# Fitting a nanobody to the surface of PncC

The target is PncC from Pseudomonadota, a nicotinamide-nucleotide amidohydrolase that helps bacteria recycle NAD. The site considered here is a patch of helices, strands and connecting loops, where nonpolar side chains lie among exposed backbone groups and acidic residues.

Target sequence: MSSDTILALAAQVGKALQDKGLILTTAESCTGGGVAQAITEIAGSSDWFDCGFVTYSNASKTEMLDVSAALMAQMGSVSEEVAGAMATGALGASNAHIALSTTGIAGPTGAVPGKPVGTVCFGWANADSVHTERLVFAGDRKAVREQSVIHVLQGLLRFIN

Starting nanobody (VHH) sequence: EVQLVESGGGVVQPGGSLRLSCAASGFTFSKSNMYWYRQAAGIERELIASIKKHGSTRYVDSVKGRFTISRDNSENTMYLQMNSLRAEDTGLYYCAALVYVEELGYHVFYWGQGTLVTVSS

Residues are numbered sequentially along each chain, not by an antibody scheme. All structures and binding outcomes here are computed, and none has been measured.

Each trial makes one replacement in the current lead, the best design so far, and is judged against it. The starting nanobody is the first to hold that place. It meets the target through its three binding loops, CDR1, CDR2 and CDR3, and through part of its framework.

## CDR3 along the target's helices and loops

Trial 1 makes the replacement F109→L in the binder's CDR3, where the phenylalanine rests against A127 in a target loop. The predicted consequence for complex formation is a large loss. No reliable bound arrangement emerges, so there are no new contacts to inspect. Leucine is also nonpolar, which suggests that this position needs something more, perhaps the ring's size or flatness.

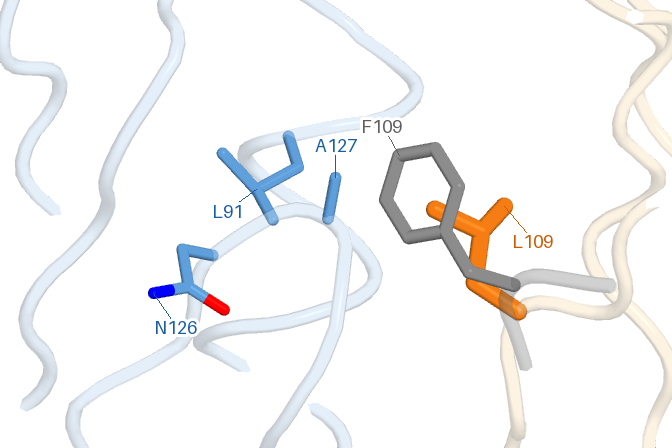
F109→L beside target L91, N126 and A127, with the old side chain gray, the new one orange and target residues blue. Dashes in these pictures mark polar contacts in a single prediction; the description keeps to bonds found in a majority of the models.

Trial 2 tries Y106→D, replacing a CDR3 tyrosine that lies against A85 in a target helix. This pushes predicted binding sharply downward, and the binder cannot be placed with confidence. Aspartate is short and charged, so it probably covers the alanine poorly and pays to shed water beside a nonpolar surface.

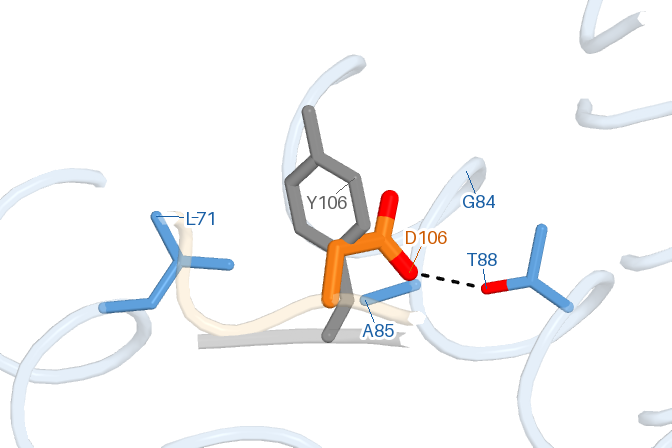
Y106→D with target L71, G84, A85 and T88.

Trial 3 returns to the ring against target A127, with F109→N. The modeling suggests that binding loosens greatly relative to the current lead. The complex has no dependable geometry, but a small polar amide is plausibly a poor substitute for a broad nonpolar face.

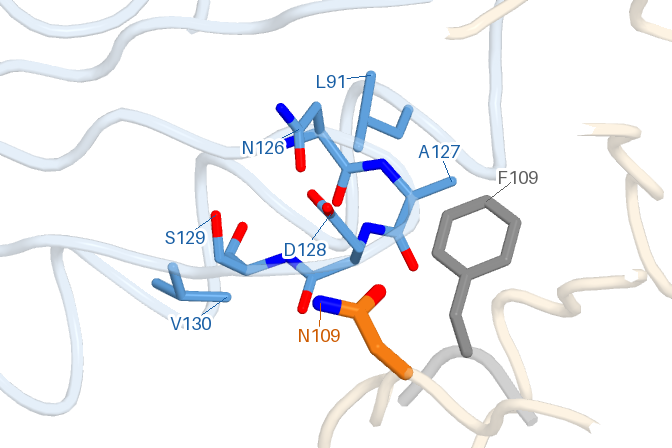
F109→N near target L91 and the stretch from N126 to V130.

Trial 4 changes the same neighbor of target A127 through F109→S. With serine in place, binding is expected to be much reduced. Again the binder's position is uncertain. Serine removes most of the side chain and likely leaves a gap where the ring sat.

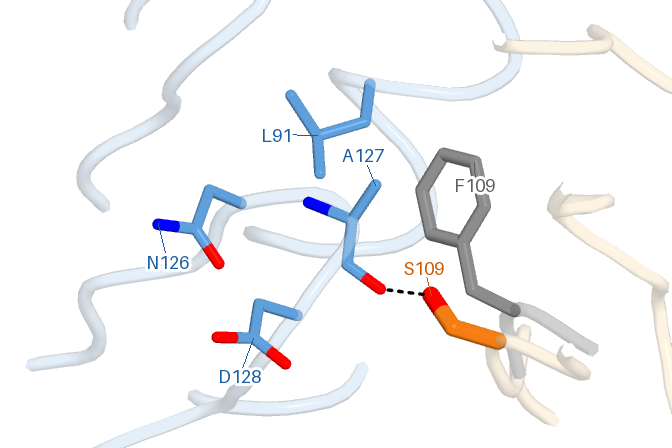
F109→S alongside target L91, N126, A127 and D128.

Trial 5 introduces G105→P in CDR3, where the glycine makes a backbone-to-backbone hydrogen bond with target S68. The computed effect on complex formation is a loss. That bond disappears, and proline only grazes target L71 and A85. Binder Y106 gains contact with target G84 and V130, but target D66 loses its packing with binder Y100 and its hydrogen bond with binder H107. Proline restricts the backbone and lacks an amide hydrogen, so it may force the loop to sit differently.

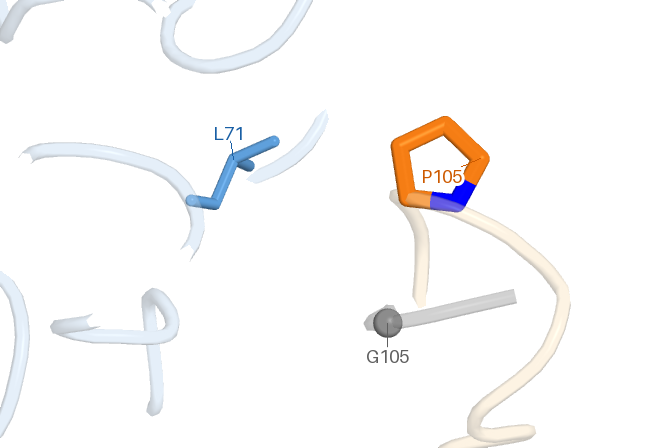
G105→P near target L71, with the old binder laid onto the new pose.

Trial 6 makes H107→L in CDR3. The histidine hydrogen-bonds to target D66 and presses against D66 and T88, while its backbone bonds to T88. The replacement moves predicted binding upward, and this design becomes the current lead. Leucine keeps the packing and the backbone bond but gives up the hydrogen bond to D66. In this setting, filling the space seems to matter more than that polar link, and leucine may be easier to bury.

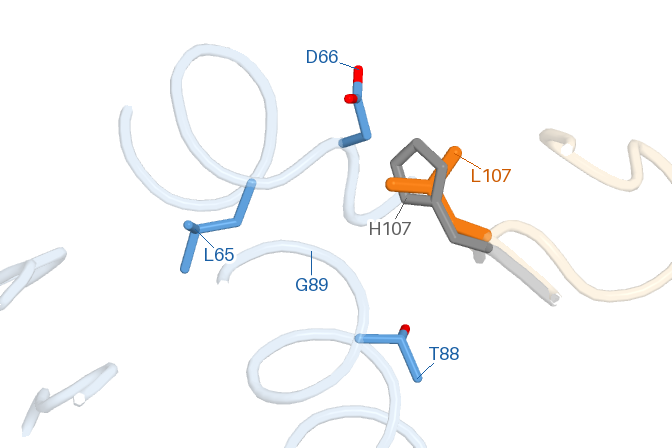
H107→L among target L65, D66, T88 and G89.

Trial 7 follows with L107→S, replacing the leucine now lying against target D66 and T88. The modeled complex points to much looser binding, so leucine stays. Serine preserves the backbone bond to T88 but loses the packing. Since both histidine and leucine supply that packing, side-chain bulk is probably what is missing.

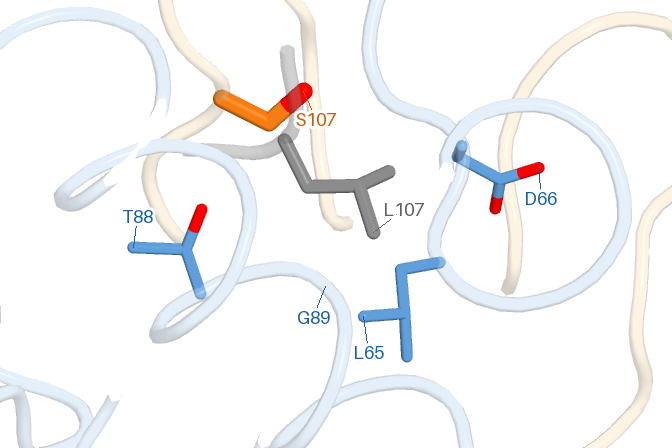
L107→S with target L65, D66, T88 and G89.

## CDR1 and CDR3 around target L91 and S68

Trial 8 turns to CDR1 with Y35→W. The tyrosine makes only glancing contact with target L91 and G92, at the end of a helix. With tryptophan there, predicted binding is greatly reduced. The new ring brushes target L91 and S94, while binder L98 gains packing with target G92 and binder F109 with target L91. However, binder K52 loses its hydrogen bonds to the target backbone at G92 and S94. The larger ring may disturb its neighbors while adding little contact itself.

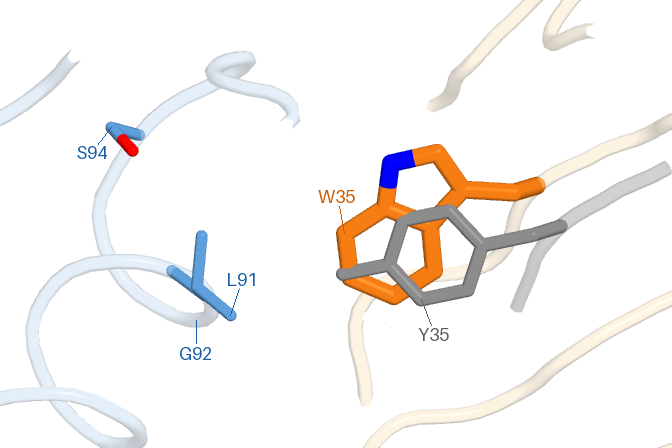
Y35→W beside target L91, G92 and S94.

Trial 9 tests F109→M, exchanging the CDR3 ring beside target A127 for a flexible nonpolar chain. The prediction for complex formation is a large loss, with no trustworthy placement of the binder. Methionine can adapt its shape, but it presumably cannot reproduce a rigid, flat surface.

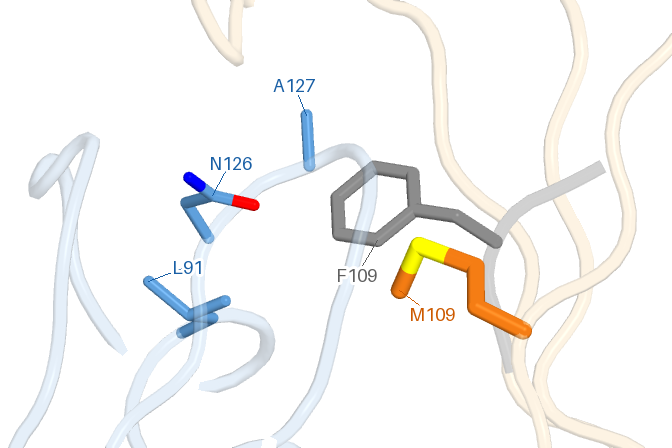
F109→M next to target L91, N126 and A127.

Trial 10 makes Y35→D, removing the CDR1 ring that skims target L91 and G92. This shifts predicted binding downward. Aspartate finds no lasting contact with the target, although binder L98 and F109 again gain packing with target G92 and L91, respectively. Those gains accompany a predicted loss with both tryptophan and aspartate, so extra contacts nearby need not mean a better fit overall.

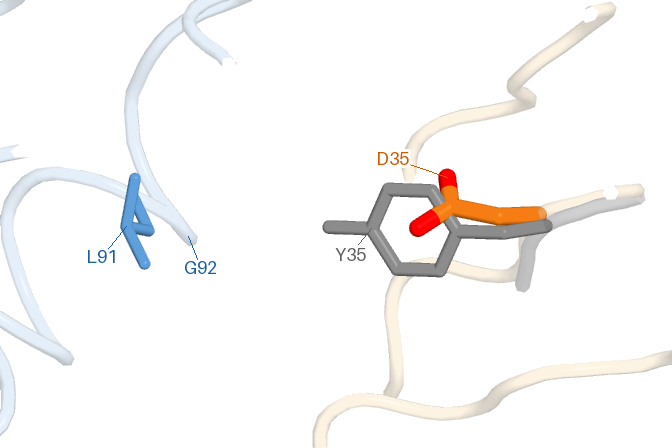
Y35→D with target L91 and G92.

Trial 11 applies G105→D to the CDR3 glycine whose backbone bonds to target S68. The modeling indicates far looser binding than for the current lead, and it yields no convincing complex. With proline also disfavored, the likely requirement is glycine's small size or its unusual backbone freedom.

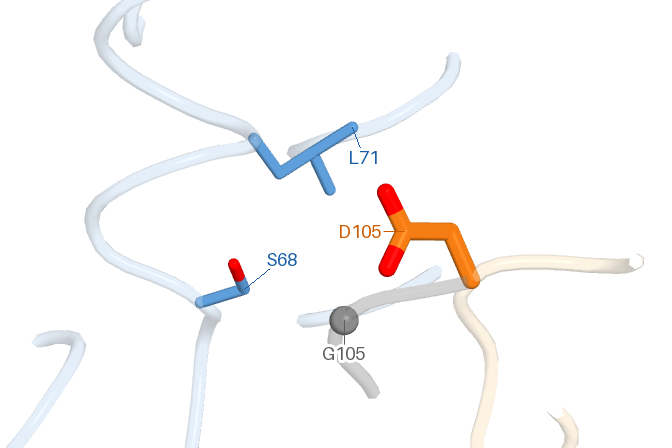
G105→D near target S68 and L71.

Trial 12 makes F109→I, putting a branched side chain where the ring meets target A127. With isoleucine, binding is expected to be strongly reduced, and the bound arrangement remains unresolved. Leucine, methionine and isoleucine all fare badly, as do the polar replacements. Their shared lack of an aromatic ring is the simplest explanation.

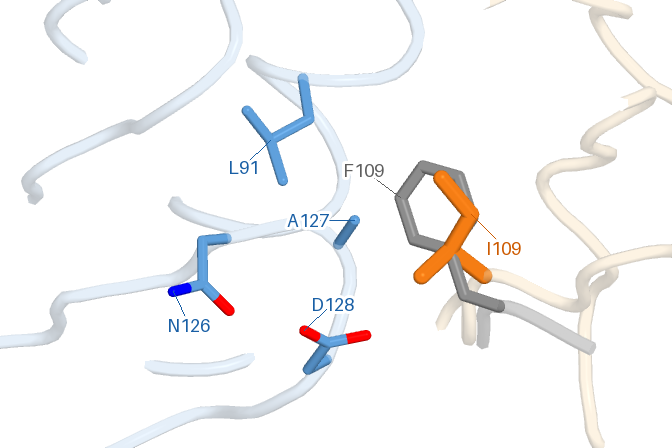
F109→I alongside target L91, N126, A127 and D128.

Trial 13 tries L98→F near the base of CDR3. In the current lead, this leucine lightly touches target T88, L91 and G92. The computed result for complex formation is a large loss. No reliable structure is available to show why, but a larger, stiffer side chain may crowd the target helix or the binder's own loop.

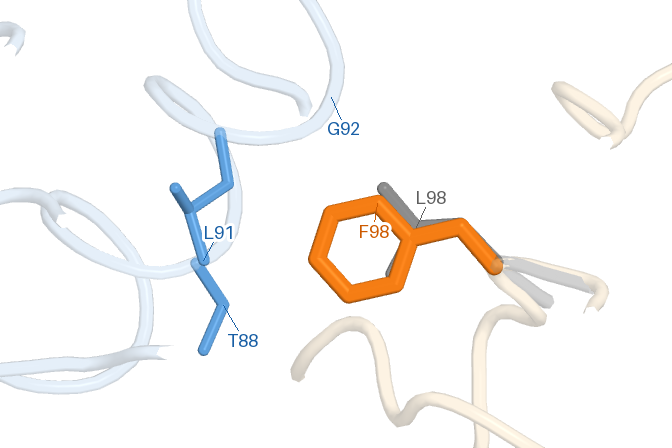
L98→F facing target T88, L91 and G92.

Trial 14 makes L98→N at the same light contact with target T88, L91 and G92. This drives predicted binding far downward, again without a credible bound position. Asparagine is close to leucine in shape but polar. Taken with the phenylalanine result, this suggests a need for both moderate size and nonpolar character.

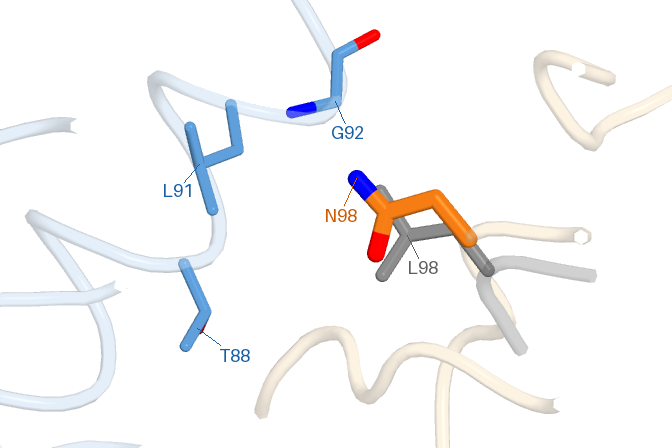
L98→N with target T88, L91 and G92.

Trial 15 tests Y35→F, which takes the hydroxyl off the CDR1 ring bordering target L91 and G92. The modeling suggests much looser binding and cannot settle where the binder sits. Tyrosine's faint target contacts do not explain so large an effect. Since tryptophan and aspartate also fall short, the ring and hydroxyl together may help organize the binder's own surface.

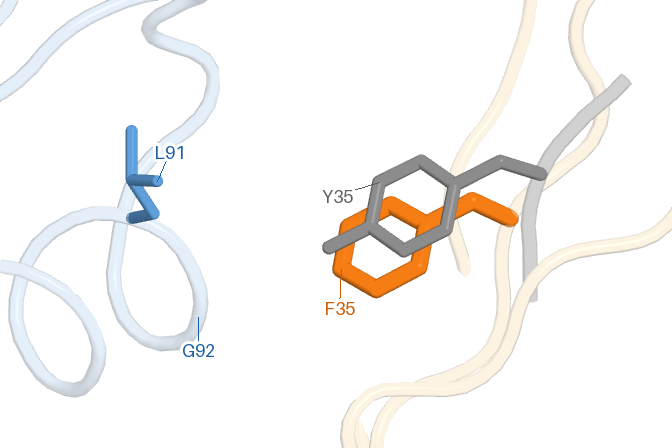
Y35→F beside target L91 and G92.

## CDR2 and CDR3 along the target's T88 to N95 stretch

Trial 16 makes K52→N in CDR2, where the lysine hydrogen-bonds to the backbone of target G92 and S94. With asparagine in place, predicted binding is enhanced, and the current lead now carries both H107→L and K52→N. Asparagine itself only brushes target S94 and N95. The gains lie nearby: binder N33 in CDR1 forms hydrogen bonds to the backbone of target L91 and S94, and binder R58 in CDR2 settles against target I23. The shorter side chain may let these neighbors approach more closely.

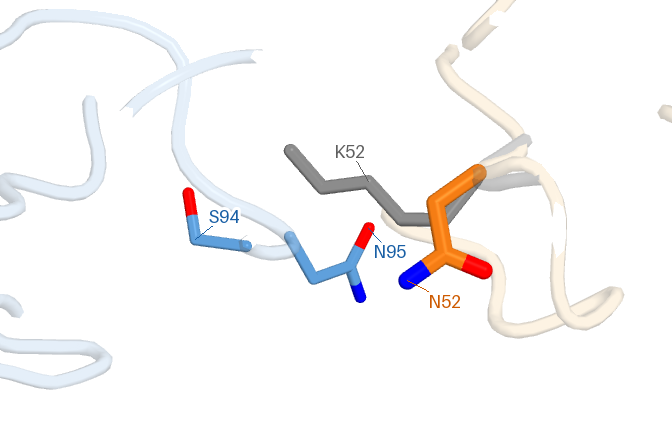
K52→N near target S94 and N95, with the old binder laid onto the new pose.

Trial 17 makes L107→H, restoring the original CDR3 residue while keeping N52. In the current lead, the leucine rests against target T88 and G89, and its backbone bonds to T88. The predicted consequence for complex formation is a gain, and this design becomes the current lead. Histidine keeps those contacts and adds both packing and a hydrogen bond with target D66. Thus leucine is favored alongside binder K52, but histidine alongside N52. The CDR2 replacement may reseat the binder so that histidine reaches D66 while leucine no longer does.

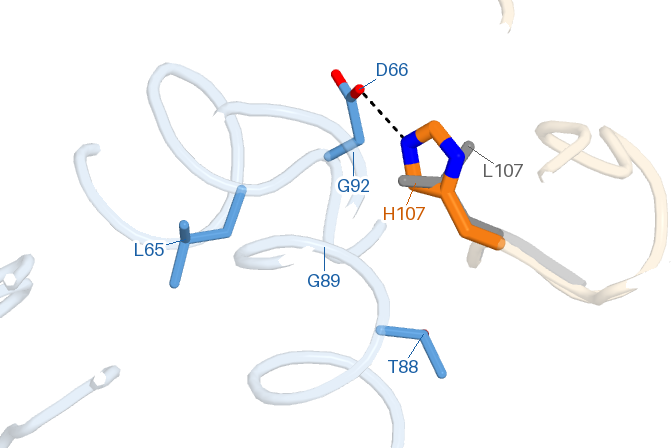
L107→H among target L65, D66, T88, G89 and G92.

## The interface as a whole

The best design overall is: EVQLVESGGGVVQPGGSLRLSCAASGFTFSKSNMYWYRQAAGIERELIASINKHGSTRYVDSVKGRFTISRDNSENTMYLQMNSLRAEDTGLYYCAALVYVEELGYHVFYWGQGTLVTVSS

It differs from the start only by K52→N, because the two accepted replacements at position 107 cancel. Its predicted binding is far better than that of the starting nanobody, and its interface is modeled with confidence. That overall gain can therefore be assigned to K52→N.

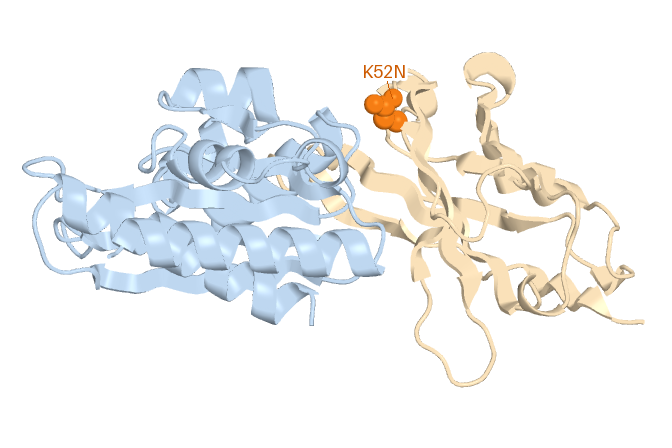
The whole final complex, with the target pale blue, the binder pale orange and the side chain changed by K52→N shown as orange spheres.

The predictions favor a CDR3 that combines backbone hydrogen bonds with closely fitting side chains. Position 105 suits glycine, bonded to target S68, and position 106 suits tyrosine, lying against target L71 and A85. Position 107 needs enough bulk to cover target T88, with histidine also engaging D66 when the binder has N52. Leucine at 98 meets target L91, and phenylalanine at 109 spans target L91, N126 and A127.

In the other loops, the predictions favor tyrosine at 35 and the short, neutral asparagine at 52, with binder N33 bonding to the target backbone. Several other contacts support the modeled interface, though no replacement tests them. Binder R58 and R45 form salt bridges with target D50 and D128, respectively, and binder Y100 rests on target D66. Binder L47 and S50 meet target H97, while binder Y37 and W111 flank target A127.

The changes to avoid, by these predictions, are removing the ring at 109, putting aspartate at 106, shrinking 107 to serine, giving 105 a side chain, and making 98 bulkier or polar. Even the lightly engaged Y35 is best kept. The choice between histidine and leucine at 107 should be made together with the choice at 52.